# Reading a minibinder interface on a Chitinophaga DUF6265 protein

An aspartate stood out among the hydrophobic side chains at this site on the target, a DUF6265 domain-containing protein from Chitinophaga. A 64-residue minibinder met it with an arginine.

Target sequence: MVRKLLYSSSLLIIFCLNAATAQVTNADFHYLDRMEGNWAMHTKRSTFREIWTRINADSWQGISWRIVGNDSVKQDEMKVLRTSEGIFYTIAAVTDPQNGQPIRFKLRVLKTIGFVAENTGSNYPQKITYRWKDDKHMDAHFEGKQEKTFSEIILQYVKE

Starting binder: MLIIRAPPEDVEAVAAAQGGSPEVLPPREDDPDRVVLAYPDADEDVPPGPSPRESVRRLLERVA

This is the structural model for those sequences.
């Protein structure tokens, strides 16, 4: 009787630990293939671009631009990296070198429809979401909170 | 587009800090304590500026 109770308790603990540690796997990295390309959001005065290229089997690089007329300004440098500890999104604001240290977000979800990356130690952004709505439409969503104010920005891209 | 959710008492400060003409919408069901400020064309400022992500970070610093 006692052994069966301990065995049952151990099984429940193992099951709960496995469910609690379920994460994005190395094999999921290939879903990022949907991100490759030149993505644009055209507004009245600007064009915003995110340009994503594969660097090697374990990494992607993204560069964002703001374009006004003939002037192009690099905004952010991003990477998505596959490591032994998980898949990570990093972003650094190129236009603010004093605060331009990369911020690292762990991918929590990675599927054919998009990914979610989080950093609980950050106020803004705390959560980054990319959604591939179809082959030509991608939303990039940045959100976070400082004190009682929550902020999010949604960049709606079309592939060109 | 830019979405800012803030407690009702902070709306004037957020609107002053962000500028522009937001659409003020009722709270979302999953966030009932905060009204929604929507800026469908938040990036219409003429001179090149910080990225949209960085602009929001700077706004949050001003209202903190």
């Amino acid at each position: 009787m006692v052994r069966k109770l301990l065995y049952s308790s151990s099984l429940l603990i193992i099951f709960c630990l496995n469910a609690a540690t379920a994460q994005v796997t190395n094999a999921d990295f290939h879903y990022l293939d949907r991100m490759e390309g030149n993505w644009a959001m055209h507004t009245k005065r600007s064009t915003f671009r995110e340009i994503w290229t594969r660097i090697n089997a374990d990494s992607w690089q993204g560069i964002s631009w703001r374009i006004v007329g003939n002037d192009s300004v690099k905004q952010d440098e991003m990477k998505v990296l596959r490591t032994s500890e998980g898949i990570f999104y990093t972003i650094a604001a190129v236009t603010d070198p004093q605060n331009g240290q990369p911020i690292r977000f762990k991918l929590r979800v990675l599927k054919t429809i998009g990914f979610v990356a989080e950093n609980t130690g950050s106020n803004y952004p705390q959560k980054i979401t990319y959604r591939w709505k179809d082959d030509k439409h991608m939303d990039a969503h940045f959100e976070g909170k400082q004190e009682k104010t929550f902020s999010e920005i949604i960049l709606q891209y079309v592939k060109e | 587009m830019l979405i800012i959710r803030a407690p009702p008492e902070d709306v004037e400060a957020v609107a002053a800090a962000q500028g522009g003409s937001p659409e003020v919408l009722p709270p979302r069901e999953d966030d009932p304590d905060r009204v929604v400020l929507a800026y469908p064309d938040a990036d219409e400022d003429v001179p090149p500026g910080p990225s949209p992500r960085e602009s929001v970070r700077r706004l949050l610093e001003r209202v903190a």

The binder's first strand paired with target residues F150 to I154, a loop lay against target T43 and F48, and its second helix presented R53 to that aspartate, D76. All structures and binding outcomes here were computed, not measured. Each trial made substitutions in the template, meaning the best binder so far.

## 1. D10N

In the D10N variant, the binder's predicted hold on the target was weaker. D10, in the first helix, had only grazed target T149, and the variant could not be placed reliably. So slight a contact did not explain the loss.

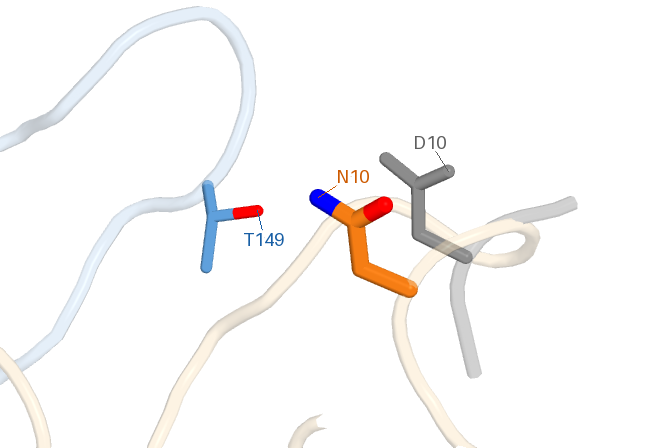
D10N overlaid on the template pose near target T149, with the old side chain gray, the new one orange and target residues blue. These views use one predicted model apiece and draw its polar contacts as dashes; the discussion ignores those that don't recur across predictions.

## 2. I4P

With I4P, modelled binding got much worse. I4 had only brushed target T149, F150 and S151, but it lay within the pairing strand. Proline lacks an amide hydrogen and restricts the backbone, so it probably distorted that strand. No dependable pose emerged.

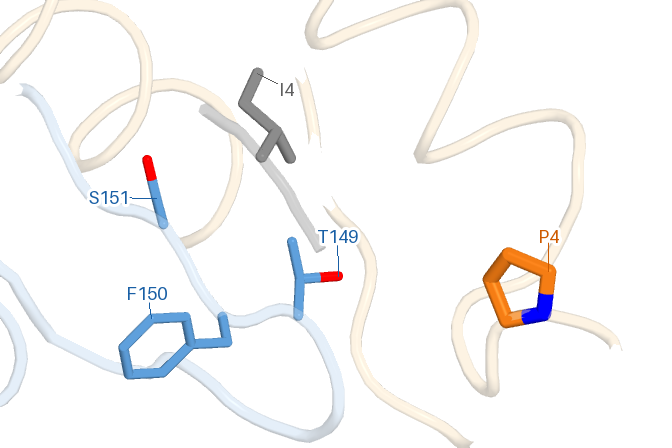
I4P overlaid on the template pose beside target T149, F150 and S151.

## 3. E9L and R53N

Together, E9L and R53N yielded a looser predicted binder. R53 had formed a salt bridge with target D76 and rested against I91, P125 and F142, whereas first-helix E9 scarcely reached target K148. The variant's placement was uncertain. Losing the arginine seemed the likelier cause, although the pair was not separated.

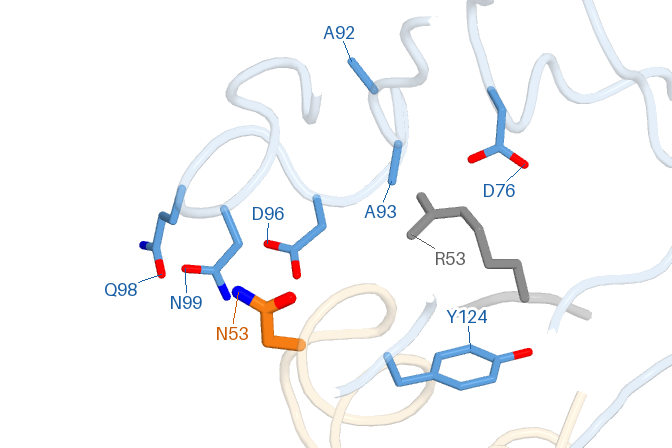
R53N overlaid on the template pose near target D76, D96 and Y124.

## 4. L37I and R57A

The computed affinity with L37I and R57A roughly equalled the template's. Position 37, in the third strand, made no lasting contact either way. In the second helix, alanine still met target Y124, suggesting that arginine's length was dispensable there. The template was kept.

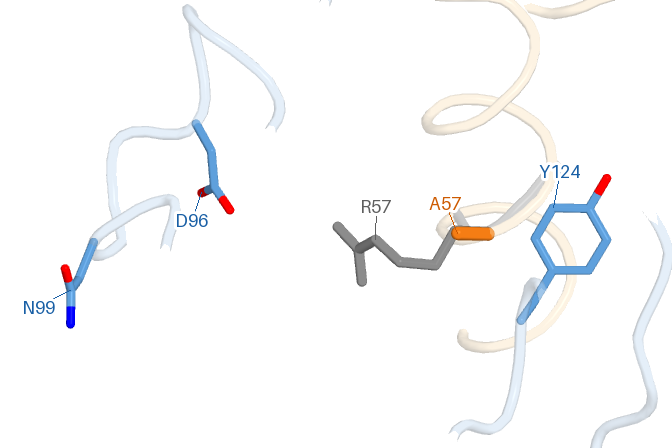
R57A with target D96, N99 and Y124.

## 5. D43E

D43E appeared to improve predicted binding greatly. In the binder's loop, D43 had hydrogen-bonded to target T43 and R66 and leaned on F48. Glutamate instead reached target M41, while binder E44 gained a hydrogen bond to target T43 and lost its salt bridge to K44. The extra methylene plausibly brought hydrophobic surface within reach without changing the charge. This variant became the template.

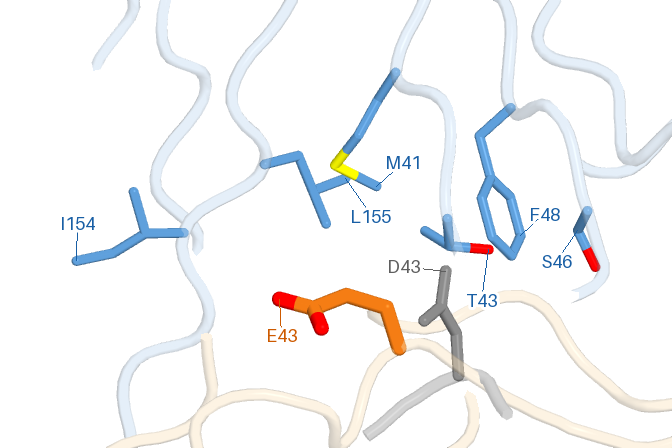
D43E with target M41, T43 and F48.

## 6. R53K

The R53K variant was expected to bind far more weakly than the template. Arginine had paired with target D76 and lain against I91 and F142, while lysine gave no trustworthy pose. Positive charge alone was apparently insufficient, perhaps because arginine's flat guanidinium offers both a packing face and broader hydrogen bonding.

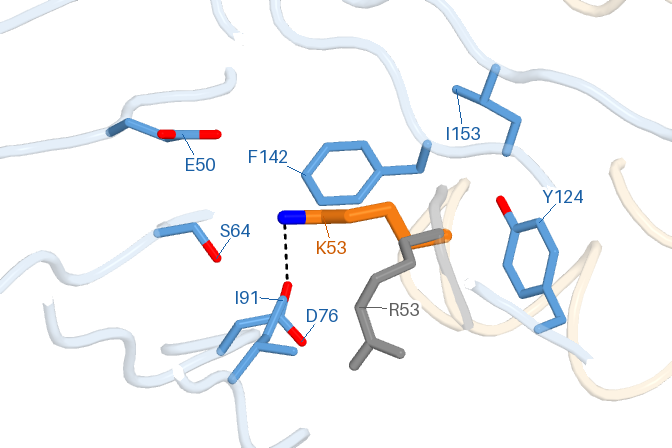
R53K with target D76, I91 and F142.

## 7. R34W and E44S

With R34W and E44S, the binder's modelled hold was much weaker. Loop residue R34 had hydrogen-bonded to the backbone of target K148, despite lying near positively charged K145. Binder E44 had bonded to target T43 and the backbone of K44 and R45. The variant had no reliable placement, and either substitution could have been responsible.

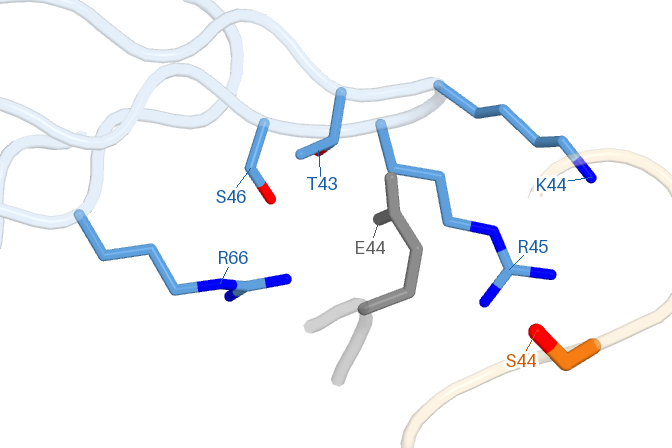
E44S overlaid on the template pose beside target T43, K44 and R45.

## 8. M1G and R57P

When it came to M1G and R57P, predicted binding got far worse. The pose shifted and the strand pairing slipped: binder residue 1 moved from target I154 to Q156, and binder I3 from target E152 to I154. Binder residue 57 left target Y124 for Q146 and T149. Glycine can loosen a strand and proline can disrupt a helix, so both were suspects.

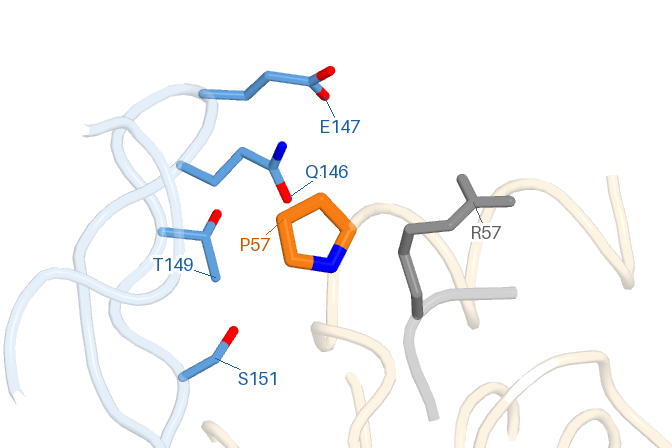
R57P near target Q146 and T149, with the template overlaid on the new pose.

## 9. E44D and P50V

Applied together, E44D and P50V yielded a tighter predicted binder. D44 kept the hydrogen bonds to target T43 and the K44 and R45 backbone, adding bonds to S46 and, through its own backbone, R66. In the same binder loop, V50 made a backbone hydrogen bond to target Q75, which proline had only skimmed. Binder E43 also spread onto target F48, I153 and L155.

The shorter acid may have fitted the target's turn more snugly, and replacing proline freed a backbone amide, but neither effect was isolated. Both substitutions entered the template.

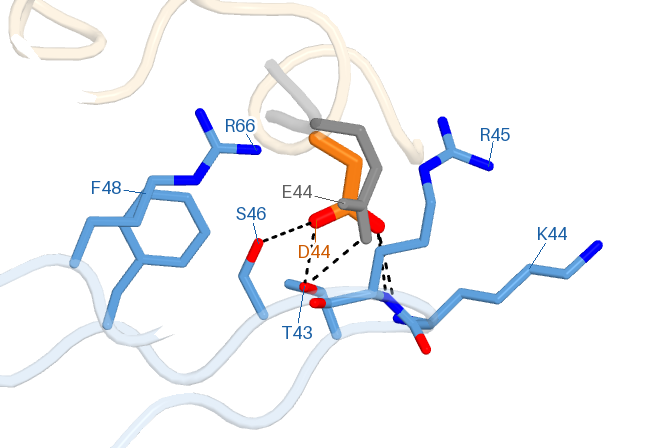
E44D with target T43, K44, R45, S46 and R66.

## 10. E23W and E43K

The modelled affinity with E23W and E43K trailed the template's. Position 23, in the second strand, made no persistent contact before or after. K43 retained target M41, F48 and L155 but lost I153. Lysine's methylenes probably replaced some of glutamate's packing, though the cost could not be assigned to charge reversal alone.

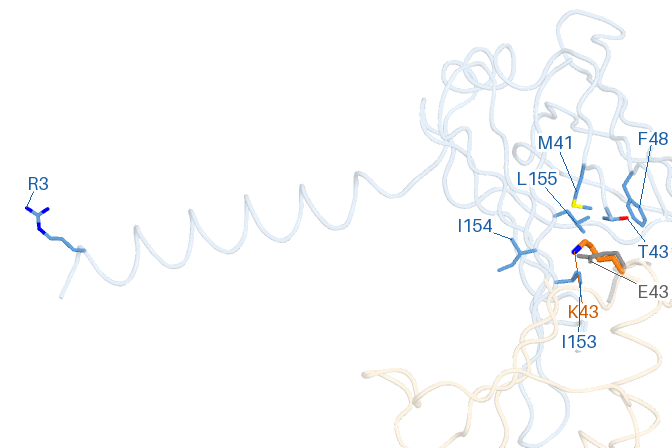
E43K with target M41, F48, I153 and L155.

## 11. R5V

R5V appeared to impair computed binding severely. R5 had lain against target F150 and paired with its backbone, whereas valine made these contacts with target E152. Although valine generally suits strands, here it seemed to favor a different register.

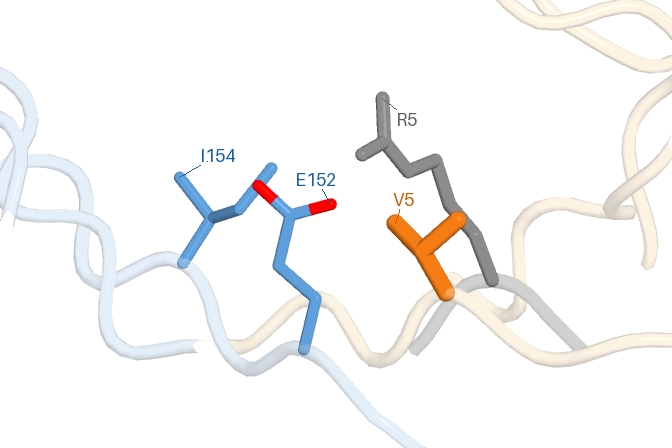
R5V near target E152 and I154, with the template overlaid on the new pose.

## 12. L60D

The L60D variant was expected to bind more weakly than the template. From the second helix, leucine had nestled against target Y124, Q146, T149 and S151, while aspartate barely reached Q146. A short, charged side chain probably could not cover this surface and was costly to remove from water.

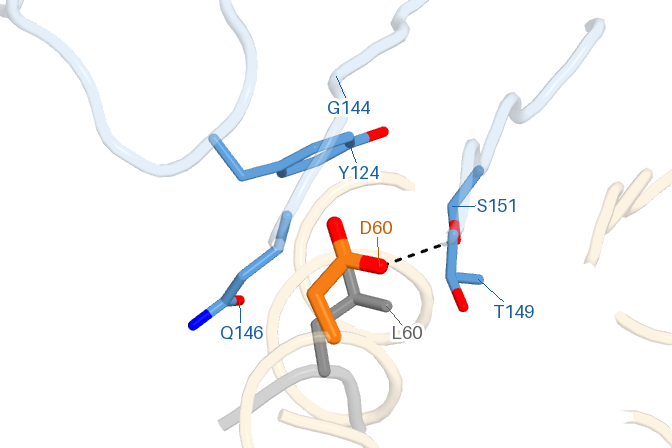
L60D with target Y124, Q146, T149 and S151.

## 13. R57E and E61R

With R57E and E61R, the binder's predicted hold was essentially unchanged. E57 still rested on target Y124, and position 61, a helical turn away, lost only a glancing contact with target Q146. The paired charge reversals seemed tolerated but were not carried forward.

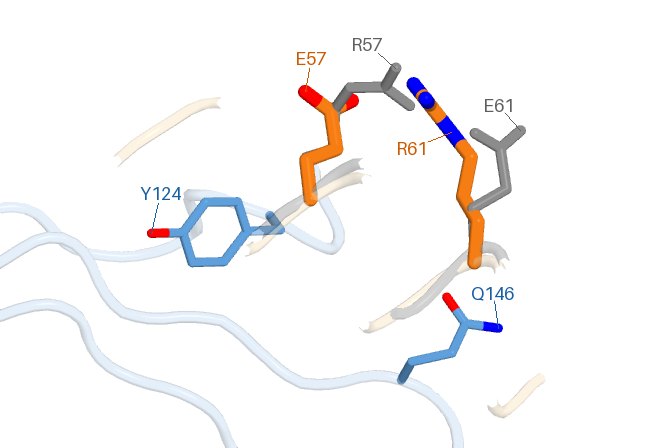
R57E and E61R with target Y124 and Q146.

## 14. S51Q

With S51Q, computed binding got much worse. Just before the second helix, serine had touched target Q75 and hydrogen-bonded to D76. Glutamine only brushed D76 and A93, and the binder's loop lost backbone bonds to target R66 and T95. The longer side chain probably did not fit where the small hydroxyl had.

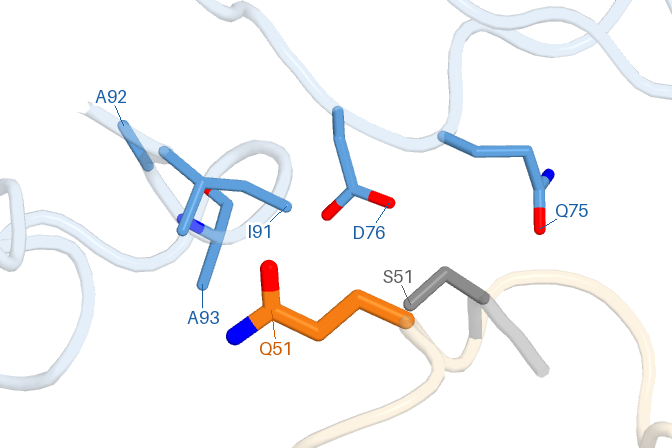
S51Q with target Q75, D76 and A93.

## 15. R5N

R5N yielded a binder predicted to be about equivalent to the template, which stayed in place. Asparagine gave up the packing against target F150 but preserved the backbone pairing. Set beside R5V, this suggested that strand register mattered more than the arginine itself.

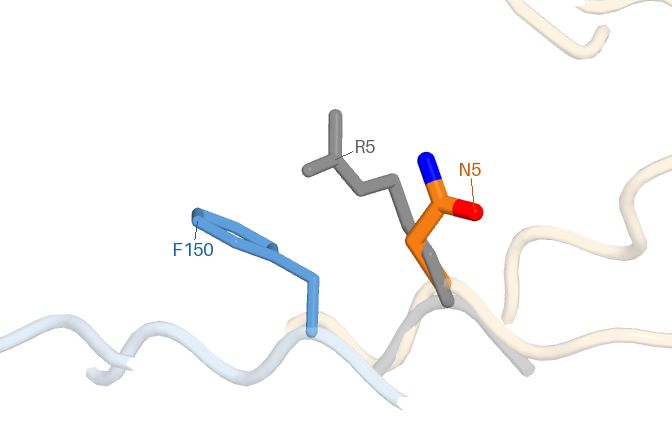
R5N with target F150.

## 16. P48Q and P52W

The predicted affinity with P48Q and P52W roughly matched the template's. In the loop, Q48 turned faint contacts into packing on target V73 and a hydrogen bond to the D71 backbone. In the second helix, W52 traded target F48 for L155 while keeping I153. However, binder E43 lost target I153 and L155, so gains and losses may have cancelled. Neither substitution was kept.

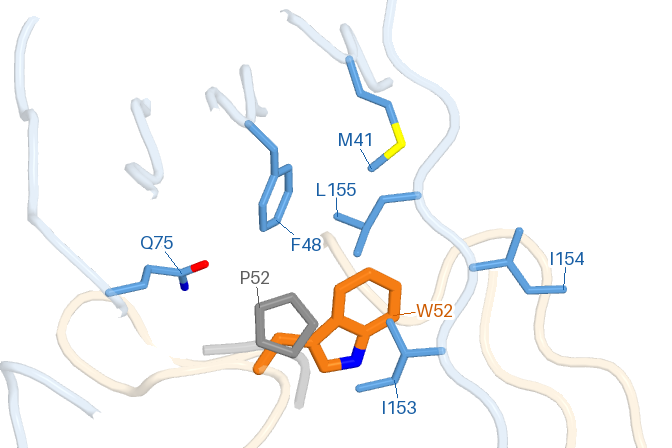
P52W with target F48, I153 and L155.

## 17. P7R and V46P

P7R and V46P, both in loops, appeared to impair modelled binding. R7 kept proline's contact with target K148 but brought like charges together. P46 retained a backbone bond to target R66 and settled on F48, while binder E43 lost target M41 and F48. Repulsion, loop rearrangement or both could have accounted for the decline.

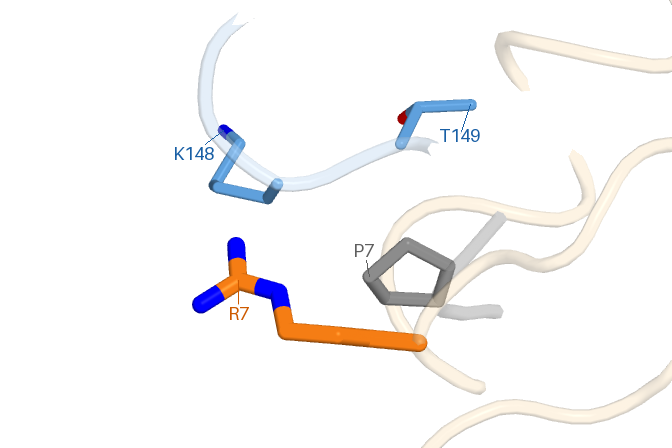
P7R with target K148 and T149.

## 18. E43G

The E43G variant was expected to bind far more weakly than the template. Glutamate had covered target M41, F48, I153 and L155, whereas glycine only grazed F48 and R66. Removing the side chain probably exposed that patch and made the loop more flexible.

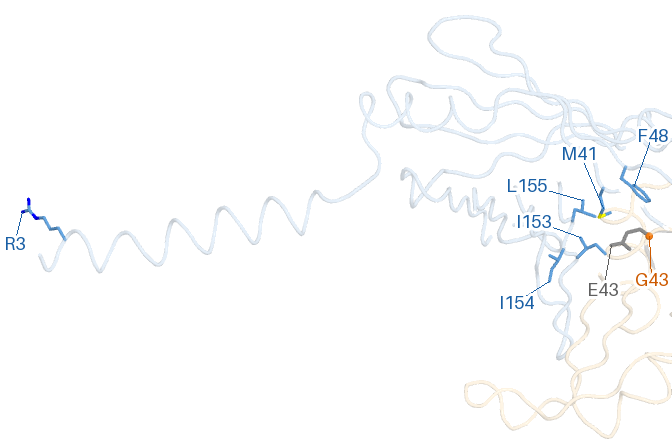
E43G with target M41, F48, I153 and L155.

## 19. E43D and D44E

With E43D and D44E, which restored the starting residues, the binder's computed hold was weaker. D43 retained only target F48. E44 gained a salt bridge to target R45 as binder D45 lost its own, and it gave up the bonds to target S46 and R66. Net charge was unchanged, so side-chain length at one or both positions probably mattered.

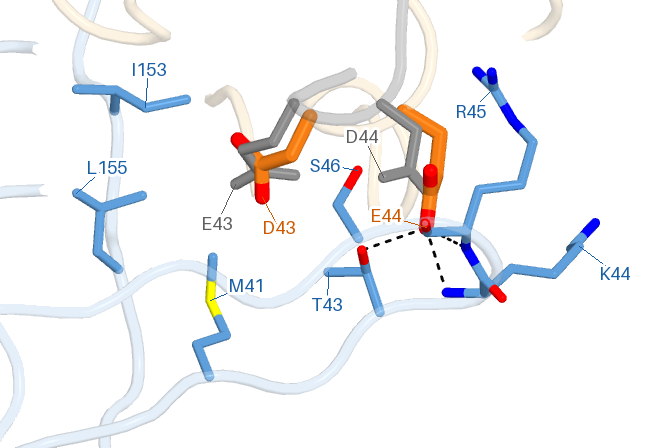
E43D and D44E with target M41, R45, S46, I153 and L155.

## What the target wanted

The best design came from trial 9. It carried D43E, E44D and P50V, had a confidently modelled interface, and was predicted to bind far better than the start.

Final binder: MLIIRAPPEDVEAVAAAQGGSPEVLPPREDDPDRVVLAYPDAEDDVPPGVSPRESVRRLLERVA

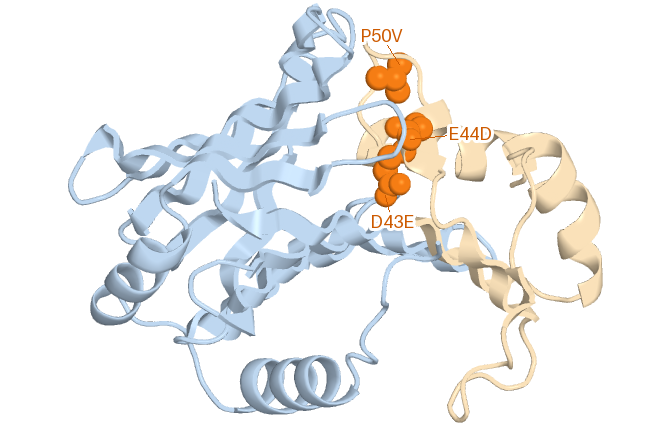
The final complex, with the target pale blue, the binder pale orange and side chains that differ from the start as orange spheres.

The predictions favored a binder whose residues 1, 3 and 5 paired in register with target I154, E152 and F150. Around target D76, they favored a small hydrogen-bonding serine at binder position 51 and arginine at 53, with hydrophobic leucine at 60 against target Y124. In the binder's loop, they preferred glutamate at 43, long enough to reach the hydrophobic patch around target M41. Aspartate at binder position 44 and valine at 50 were favored as a pair, bonding to the target's T43 to S46 turn and to Q75.

Binder position 57 accepted alanine or glutamate in the combinations tried, and position 5 accepted asparagine. The predictions argued against proline at 4, valine at 5, a shortened side chain at 43, glutamine at 51, aspartate at 60, and even a conservative lysine at 53.